# Reading a nanobody's interface with a DUF1653 protein

The target is a DUF1653 domain-containing protein from Halodesulfovibrio.

Target sequence: MYYRHFKGKFYQTVAEALDTTTEEVVVIYRTLYASDHVWFTRPAAEFYGEKELADGTHVKRFAPVEKDQLPHEVQEYLKKHPVQGFL

Starting nanobody, numbered sequentially along its chain: QVQLQESGGGLVQAGGSLRLSCTTSGRTSNIDEYSWFRQAPGEEREFVGAILVVTDYTYYADSVKGRFTISRDNAKNTFYLQMNSLKTEDTAVYYCAAKEDSDDDDNDDPDYWGQGTQVTVSS

The two are predicted to dock like this:
């Protein structure tokens, strides 16, 4: 599943896991751009939830995007960086 | 290290217009949001508006929505606050600010600040 963050950058979800300390389900996702940190986790309620901006408006924190609607450079990044190649 | 410098402040009559500029320099490639804040005497600094760098999406405080507009000129490394229909309650020191891209998307605090420019709206 592919997502656009409200700040405009793109991410891919790869799995969900249970955090044994918090007992919350976390989403495991990665950047679709070069970064010092590529892999992230976030509670599922936050990932699929909203961010309140400073003007009080609410936006989806991550908005779903179909693969063919990703920008060309993001689609090229996906071809070069498959999930299996990150270990 | 990002440097921000405001300009364009001054005295204006109520109902008038003023455009503030913020010139940016240094390592701006990691900035994902530019913003304006203001502070009146004896009050806390308040958010005025912001522009998201990747999308050019703008958003504003309710008190200025419809009167103020933020824009960017990337070729000049400058962003602007166009202030129209000014009111005496818009009197404040105006600051431009920049926020670096970070993993913590719930932290809205800017990383860099300008020194401020005074805007005074007379009746």
């Amino acid at each position: 599943m592919y997502y656009r963050h409200f700040k405009g950058k793109f991410y891919q979800t790869v799995a969900e896991a249970l955090d044994t300390t918090t007992e919350e389900v976390v989403v495991i996702y990665r950047t679709l751009y070069a970064s010092d940190h590529v892999w992230f986790t976030r509670p599922a309620a936050e990932f699929y939830g909203e961010k309140e901006l400073a003007d009080g408006t609410h936006v989806k924190r991550f908005a779903p995007v179909e693969k063919d609607q990703l920008p060309h450079e993001v689609q090229e990044y996906l071809k070069k960086h498959p999930v299996q190649g990150f270990l | 290290q990002v440097q921000l410098q405001e300009s364009g402040g001054g005295l204006v009559q109520a109902g008038g217009s003023l455009r503030l500029s913020c010139t940016t320099s240094g390592r701006t490639s990691n900035i994902d949001e530019y913003s304006w804040f203001r502070q009146a005497p004896g009050e806390e600094r308040e958010f005025v508006g912001a522009i998201l760098v990747v999308t050019d999406y703008t958003y504003y405080a309710d008190s200025v929505k419809g009167r103020f507009t933020i824009s960017r000129d990337n070729a000049k490394n400058t962003f602007y606050l166009q202030m129209n229909s000014l009111k005496t309650e818009d009197t404040a020191v105006y600051y431009c600010a920049a926020k670096e891209d970070s993993d913590d998307d719930d932290n809205d605090d800017p990383d860099y600040w300008g020194q401020g420019t005074q805007v005074t709206v007379s009746s």

Nothing here is measured in a laboratory; every structure and every effect on binding is a computed prediction.

## Around the target's F6–G8 segment

Problem: Binder L52, in CDR2, grazes target F6 and K7. Should L52V be considered a downgrade from the running best, the starting design?

Solution: Yes, a predicted downgrade. The mutant cannot be placed reliably on the target. Valine may be too short to preserve an already marginal contact.

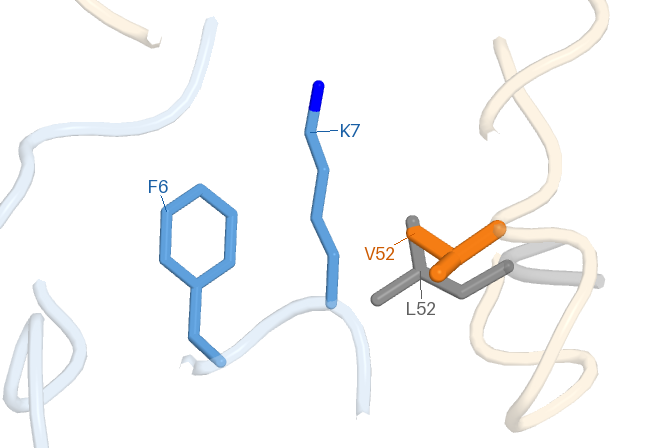
L52V beside target F6 and K7, with the old side chain gray, the new one orange and target residues blue. These views use one predicted model apiece and draw its polar contacts as dashes; some don't hold up in repeat predictions, and the text doesn't count them.

Problem: L52N puts a polar amide at the same spot by target F6 and K7. Is it predicted to be the better binder?

Solution: No, predicted worse. Its placement is also uncertain, but an amide is plausibly a poor partner for the target's F6 ring.

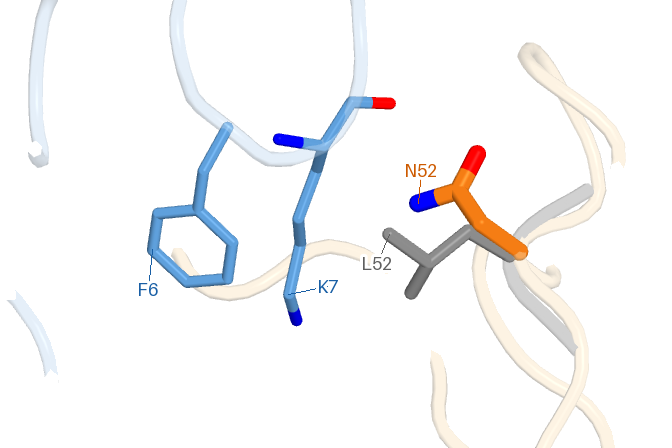
L52N laid onto the earlier design's pose, with target F6 and K7.

Problem: Binder D32, in CDR1, rests against target K7 and forms a salt bridge with it. How would D32E change the interaction?

Solution: It is predicted to weaken it. No dependable contacts emerge. Since glutamate keeps the charge, side-chain length probably matters here.

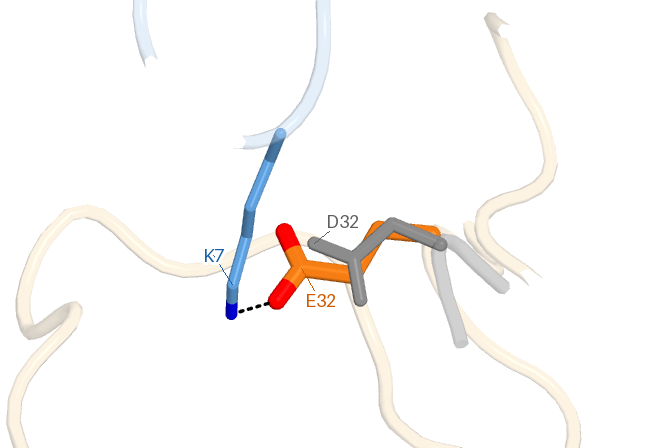
D32E beside target K7.

Problem: D32E+T55E alters that salt bridge along with binder T55, a CDR2 residue brushing target K7 and G8. Assess whether affinity is likely to rise or fall.

Solution: It is expected to fall. The binding geometry is unresolved, and because D32E is unfavorable alone, the effect of T55E stays unknown.

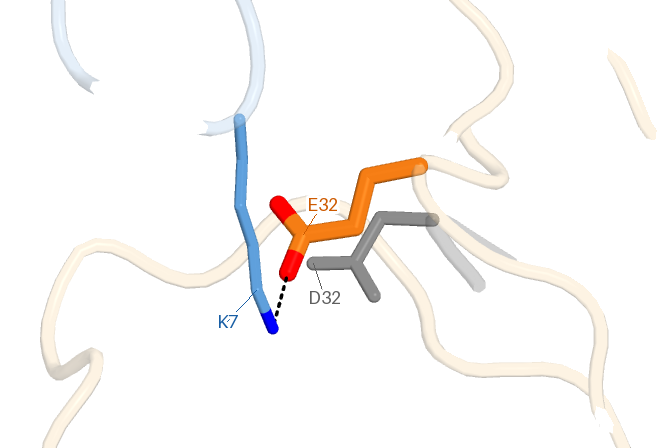
The double mutant's D32E substitution beside target K7.

## The target's K51–D55 stretch

Problem: Binder Y59, in CDR2, lies against target L53, A54 and D55, while D108, in CDR3, pairs with target K51. Is Y59E+D108V a downgrade?

Solution: Yes, a computed downgrade, with no trustworthy arrangement of the complex. Losing the aromatic packing, the salt bridge or both could be responsible.

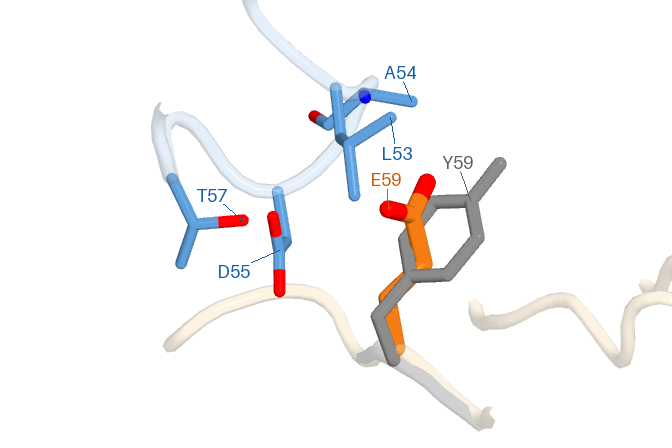
Y59E laid onto the earlier design's pose, with target L53, A54, D55 and T57.

Problem: Binder Y57, in CDR2, only skims target L53. Is Y57F predicted to bind better?

Solution: No, predicted comparable, so the running best keeps tyrosine. Phenylalanine skims the same target residue, suggesting that the hydroxyl contributes little.

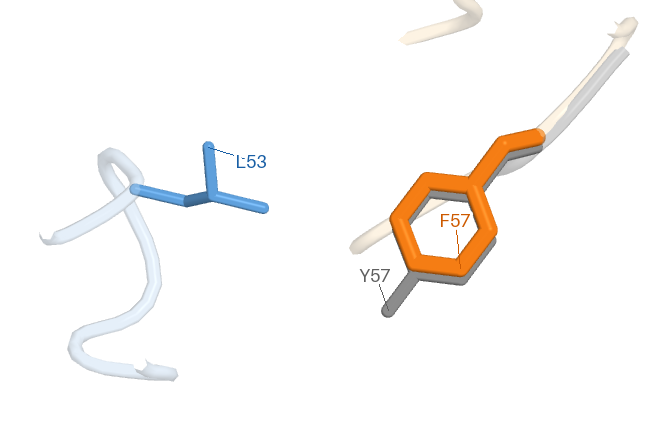
Y57F beside target L53.

## The binder's acidic CDR3

Problem: Binder D105 forms salt bridges with target R42 and R61, hydrogen-bonds to H5, makes a backbone hydrogen bond with K51, and nestles against H5, F6 and R61. How would D105W change the interaction?

Solution: It is expected to weaken it. The new contacts are uncertain, but a bulky, neutral indole presumably cannot replace a carboxylate held by arginines.

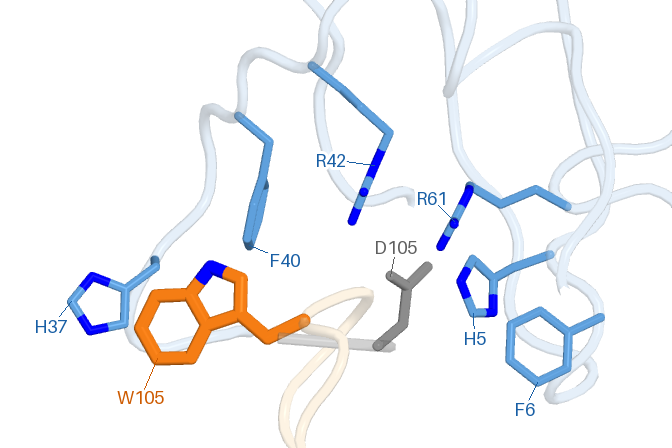
D105W among target H5, F6, H37, F40, R42 and R61.

Problem: Binder T55 lightly contacts target K7 and G8, and binder D101 forms a salt bridge with target K9. Assess whether T55S+D101P gains or loses affinity.

Solution: A loss is predicted, and no convincing complex results. Proline may distort CDR3 by restricting its backbone, though neither substitution is tested alone.

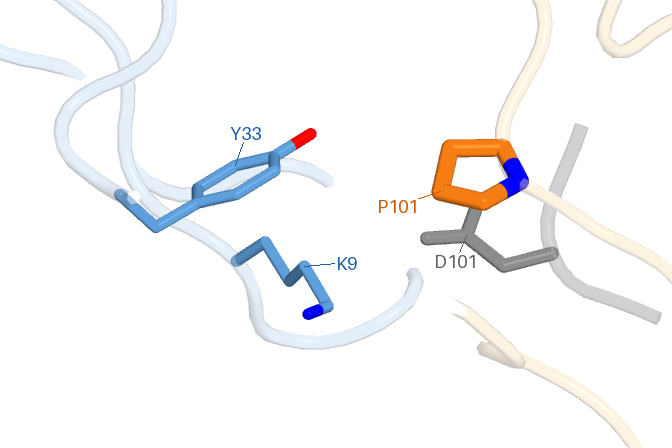
D101P beside target K9 and Y33.

Problem: D105H replaces the binder aspartate that engages target H5, R42 and R61. Should it count as a downgrade?

Solution: Yes, a modelled downgrade. Its position on the target is doubtful. Histidine is mostly neutral and probably cannot satisfy the arginines.

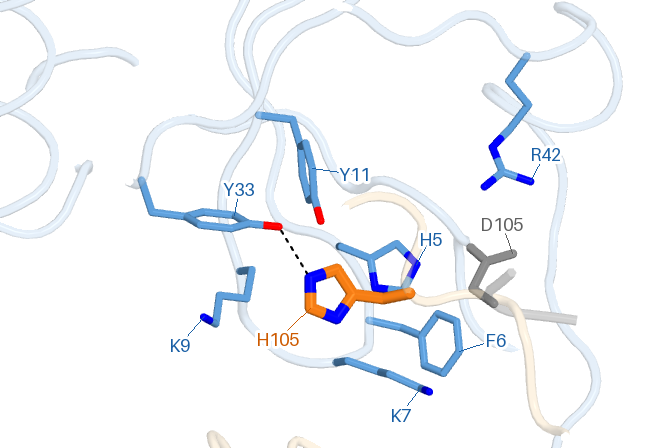
D105H with nearby target residues including H5, F6 and R42.

## The flanks of target K7 and K9

Problem: Binder L52 just reaches target F6 and K7, and its CDR2 neighbor V54 sits against target G8. Is L52R+V54D predicted to be the better binder?

Solution: No, predicted worse, with no secure binding mode. Charged groups may be costly to bury where nonpolar ones sat, but either substitution could dominate.

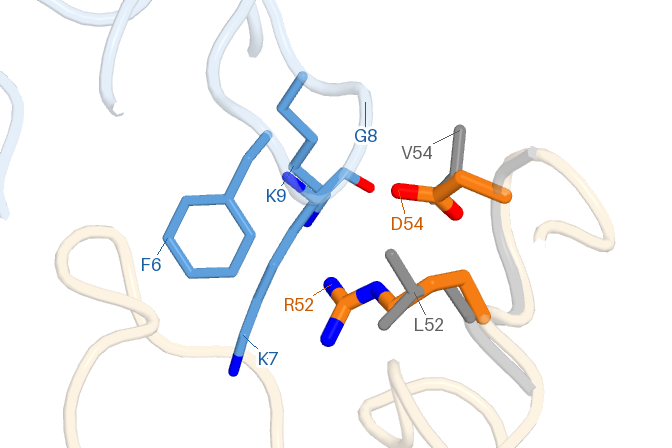
L52R+V54D laid onto the earlier design's pose, with target F6, K7, G8 and K9.

Problem: D32Y puts an aromatic ring in place of the binder acid paired with target K7. How would the interaction change?

Solution: It is predicted to weaken. The ring's contacts cannot be established; losing the salt bridge and adding bulk are both plausible causes.

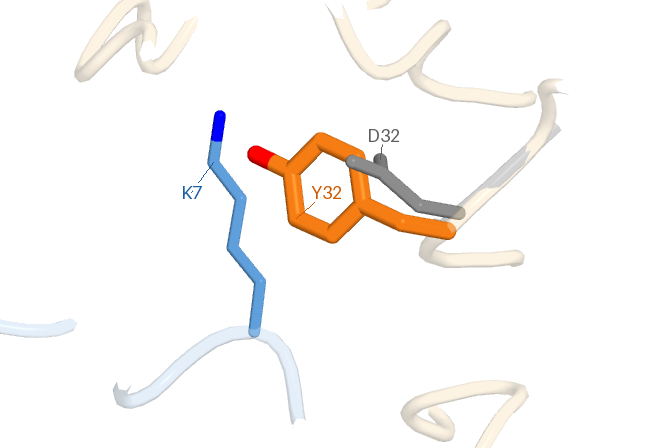
D32Y beside target K7.

Problem: D101F removes the binder charge that pairs with target K9. Assess whether affinity is likely to rise or fall.

Solution: Likely neither; predicted affinity holds, and the running best keeps aspartate. The pose is too uncertain for contacts to explain this, though the salt bridge may be dispensable.

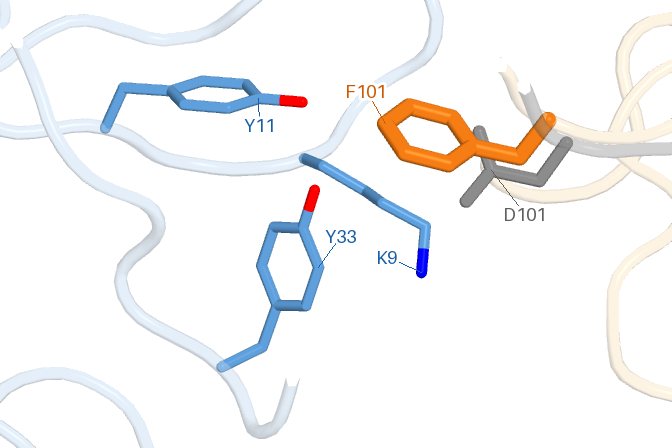
D101F beside target K9, Y11 and Y33.

## Along the binder's CDR2

Problem: Binder T55 brushes target K7 and G8, while binder Y59 covers target L53, A54 and D55. Is T55F+Y59K a downgrade?

Solution: Yes, a predicted downgrade, without a dependable structure. Crowding at position 55 or losing the ring at 59 might account for it.

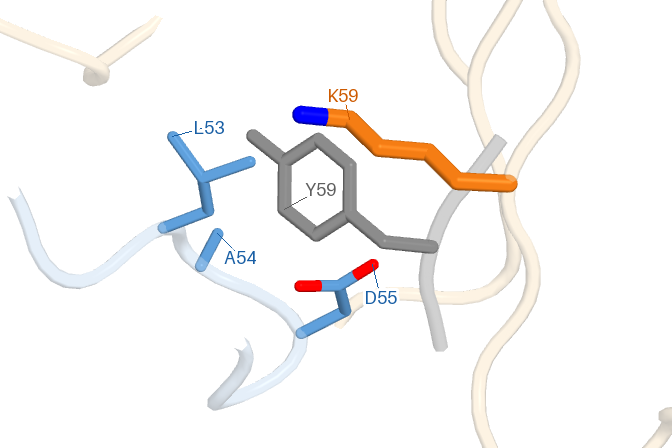
The double mutant's Y59K substitution beside target L53, A54 and D55.

Problem: Y59K alone replaces the binder ring lying on target L53, A54 and D55. Is this mutant predicted to bind better?

Solution: No, predicted worse, so T55F is not needed to explain the previous result. Placement is again unclear. This patch seems to prefer a flat ring to a flexible, charged chain, despite target D55.

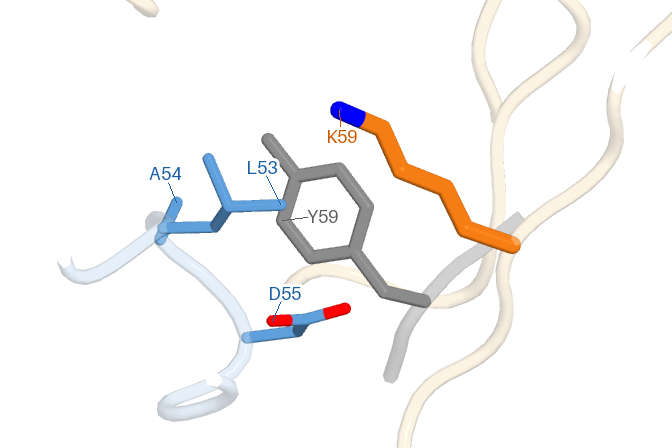
Y59K beside target L53, A54 and D55.

Problem: T55A trims the binder threonine that grazes target K7 and G8. How would it change the interaction?

Solution: It is predicted to strengthen it greatly, and this mutant becomes the running best. A55 settles against target K7, and their backbones form a hydrogen bond. Binder L52 now presses on target F6, although binder D106 loses its salt bridge to target K51. Removing threonine's branch probably lets CDR2 approach closely enough for the backbones to pair.

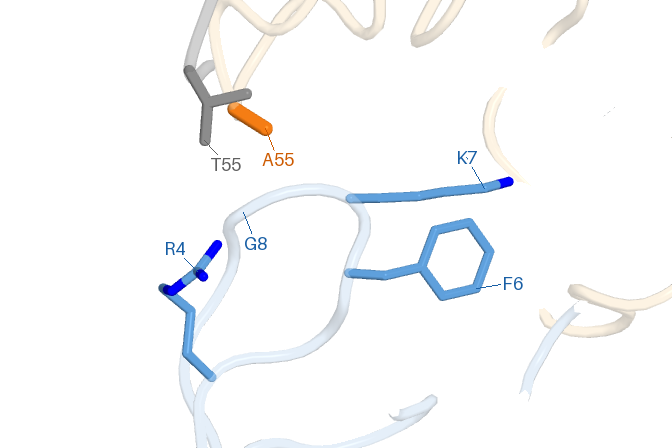
T55A beside target R4, F6, K7 and G8.

## The target's arginines and nonpolar patches

Problem: With A55 carried forward, D105N turns the binder carboxylate bridging target R42 and R61 into an amide. Assess whether affinity is gained or lost.

Solution: A large loss is predicted. N105 keeps no stable contact with the target. Asparagine nearly matches aspartate in shape, so the negative charge is very likely what this site requires.

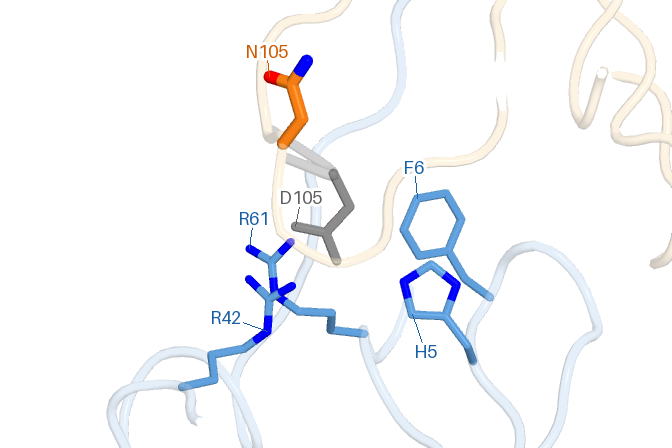
D105N among target H5, F6, R42 and R61.

Problem: Y59F removes the hydroxyl from the binder ring on target L53, A54 and D55. Is it a downgrade from the running best?

Solution: No, a predicted upgrade, and F59 joins A55 in the running best. It touches the same target residues, so the contacts do not explain the gain. Perhaps the hydroxyl was costly to withdraw from water.

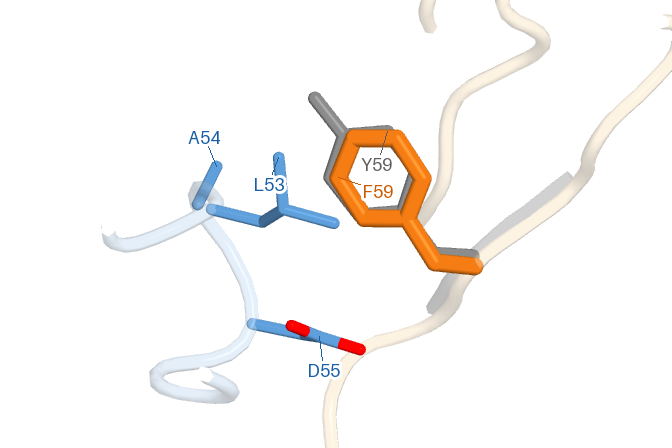
Y59F beside target L53, A54 and D55.

Problem: Binder L52 now leans on target F6, and binder D103, in CDR3, on target F40. Is L52Y+D103Y predicted to be the better binder?

Solution: Yes, predicted better, and both substitutions are kept. Y52 spreads across target F6, K7 and L53, while Y103 stays against target F40. Broader packing at 52 and an aromatic pairing at 103 are both plausible, but their shares cannot be separated.

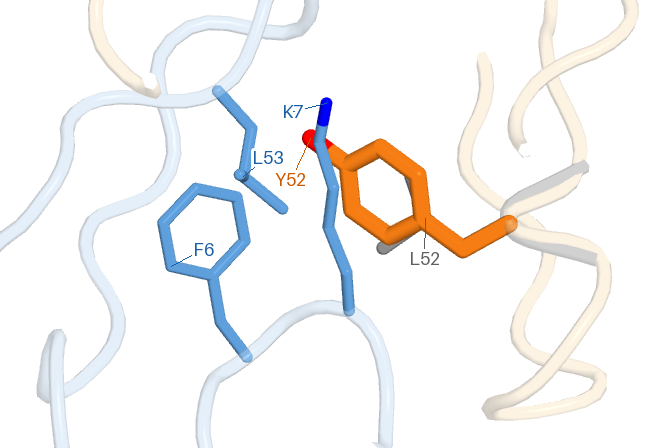
L52Y beside target F6, K7 and L53.

## The whole interface

The overall best design is L52Y+T55A+Y59F+D103Y. It is predicted to bind far better than the start, and its interface is modelled with confidence.

Final sequence: QVQLQESGGGLVQAGGSLRLSCTTSGRTSNIDEYSWFRQAPGEEREFVGAIYVVADYTFYADSVKGRFTISRDNAKNTFYLQMNSLKTEDTAVYYCAAKEDSYDDDNDDPDYWGQGTQVTVSS

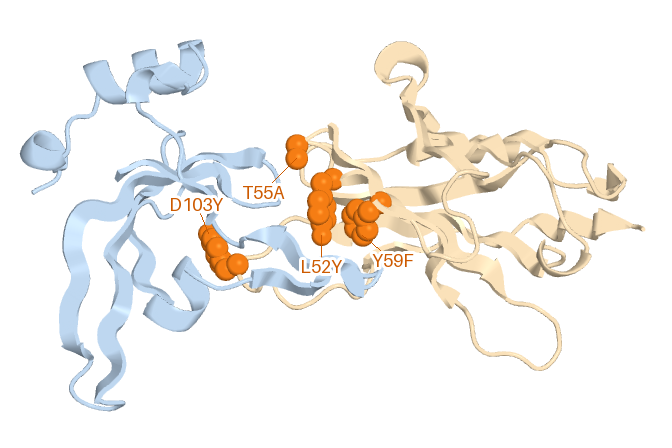
The final complex, with the target pale blue, the binder pale orange and side chains that differ from the start as orange spheres.

The predictions favor acids facing the target's basic residues. Binder D105, paired with target R42 and R61, is the clearest case, since even asparagine cannot stand in for it. Binder D32 suits target K7 better than glutamate or tyrosine does. In the final complex, binder D106 pairs with target K51 and R61, binder D108 with target K51, and framework K65 with target D55, though none is tested alone. Binder D101 appears more tolerant.

Around these charges, the predictions favor close packing. That means a small alanine at binder position 55, where the backbone meets target K7, and phenylalanine at 59 over target L53 to D55. Tyrosines at binder positions 52 and 103 are favored as a pair, facing target F6 and F40. Binder F47 and V54 supply further nonpolar contact.

The substitutions to avoid in the binder, by these predictions, are those that neutralize D105, enlarge D32, put valine or asparagine at 52, or trade the ring at 59 for a charged chain.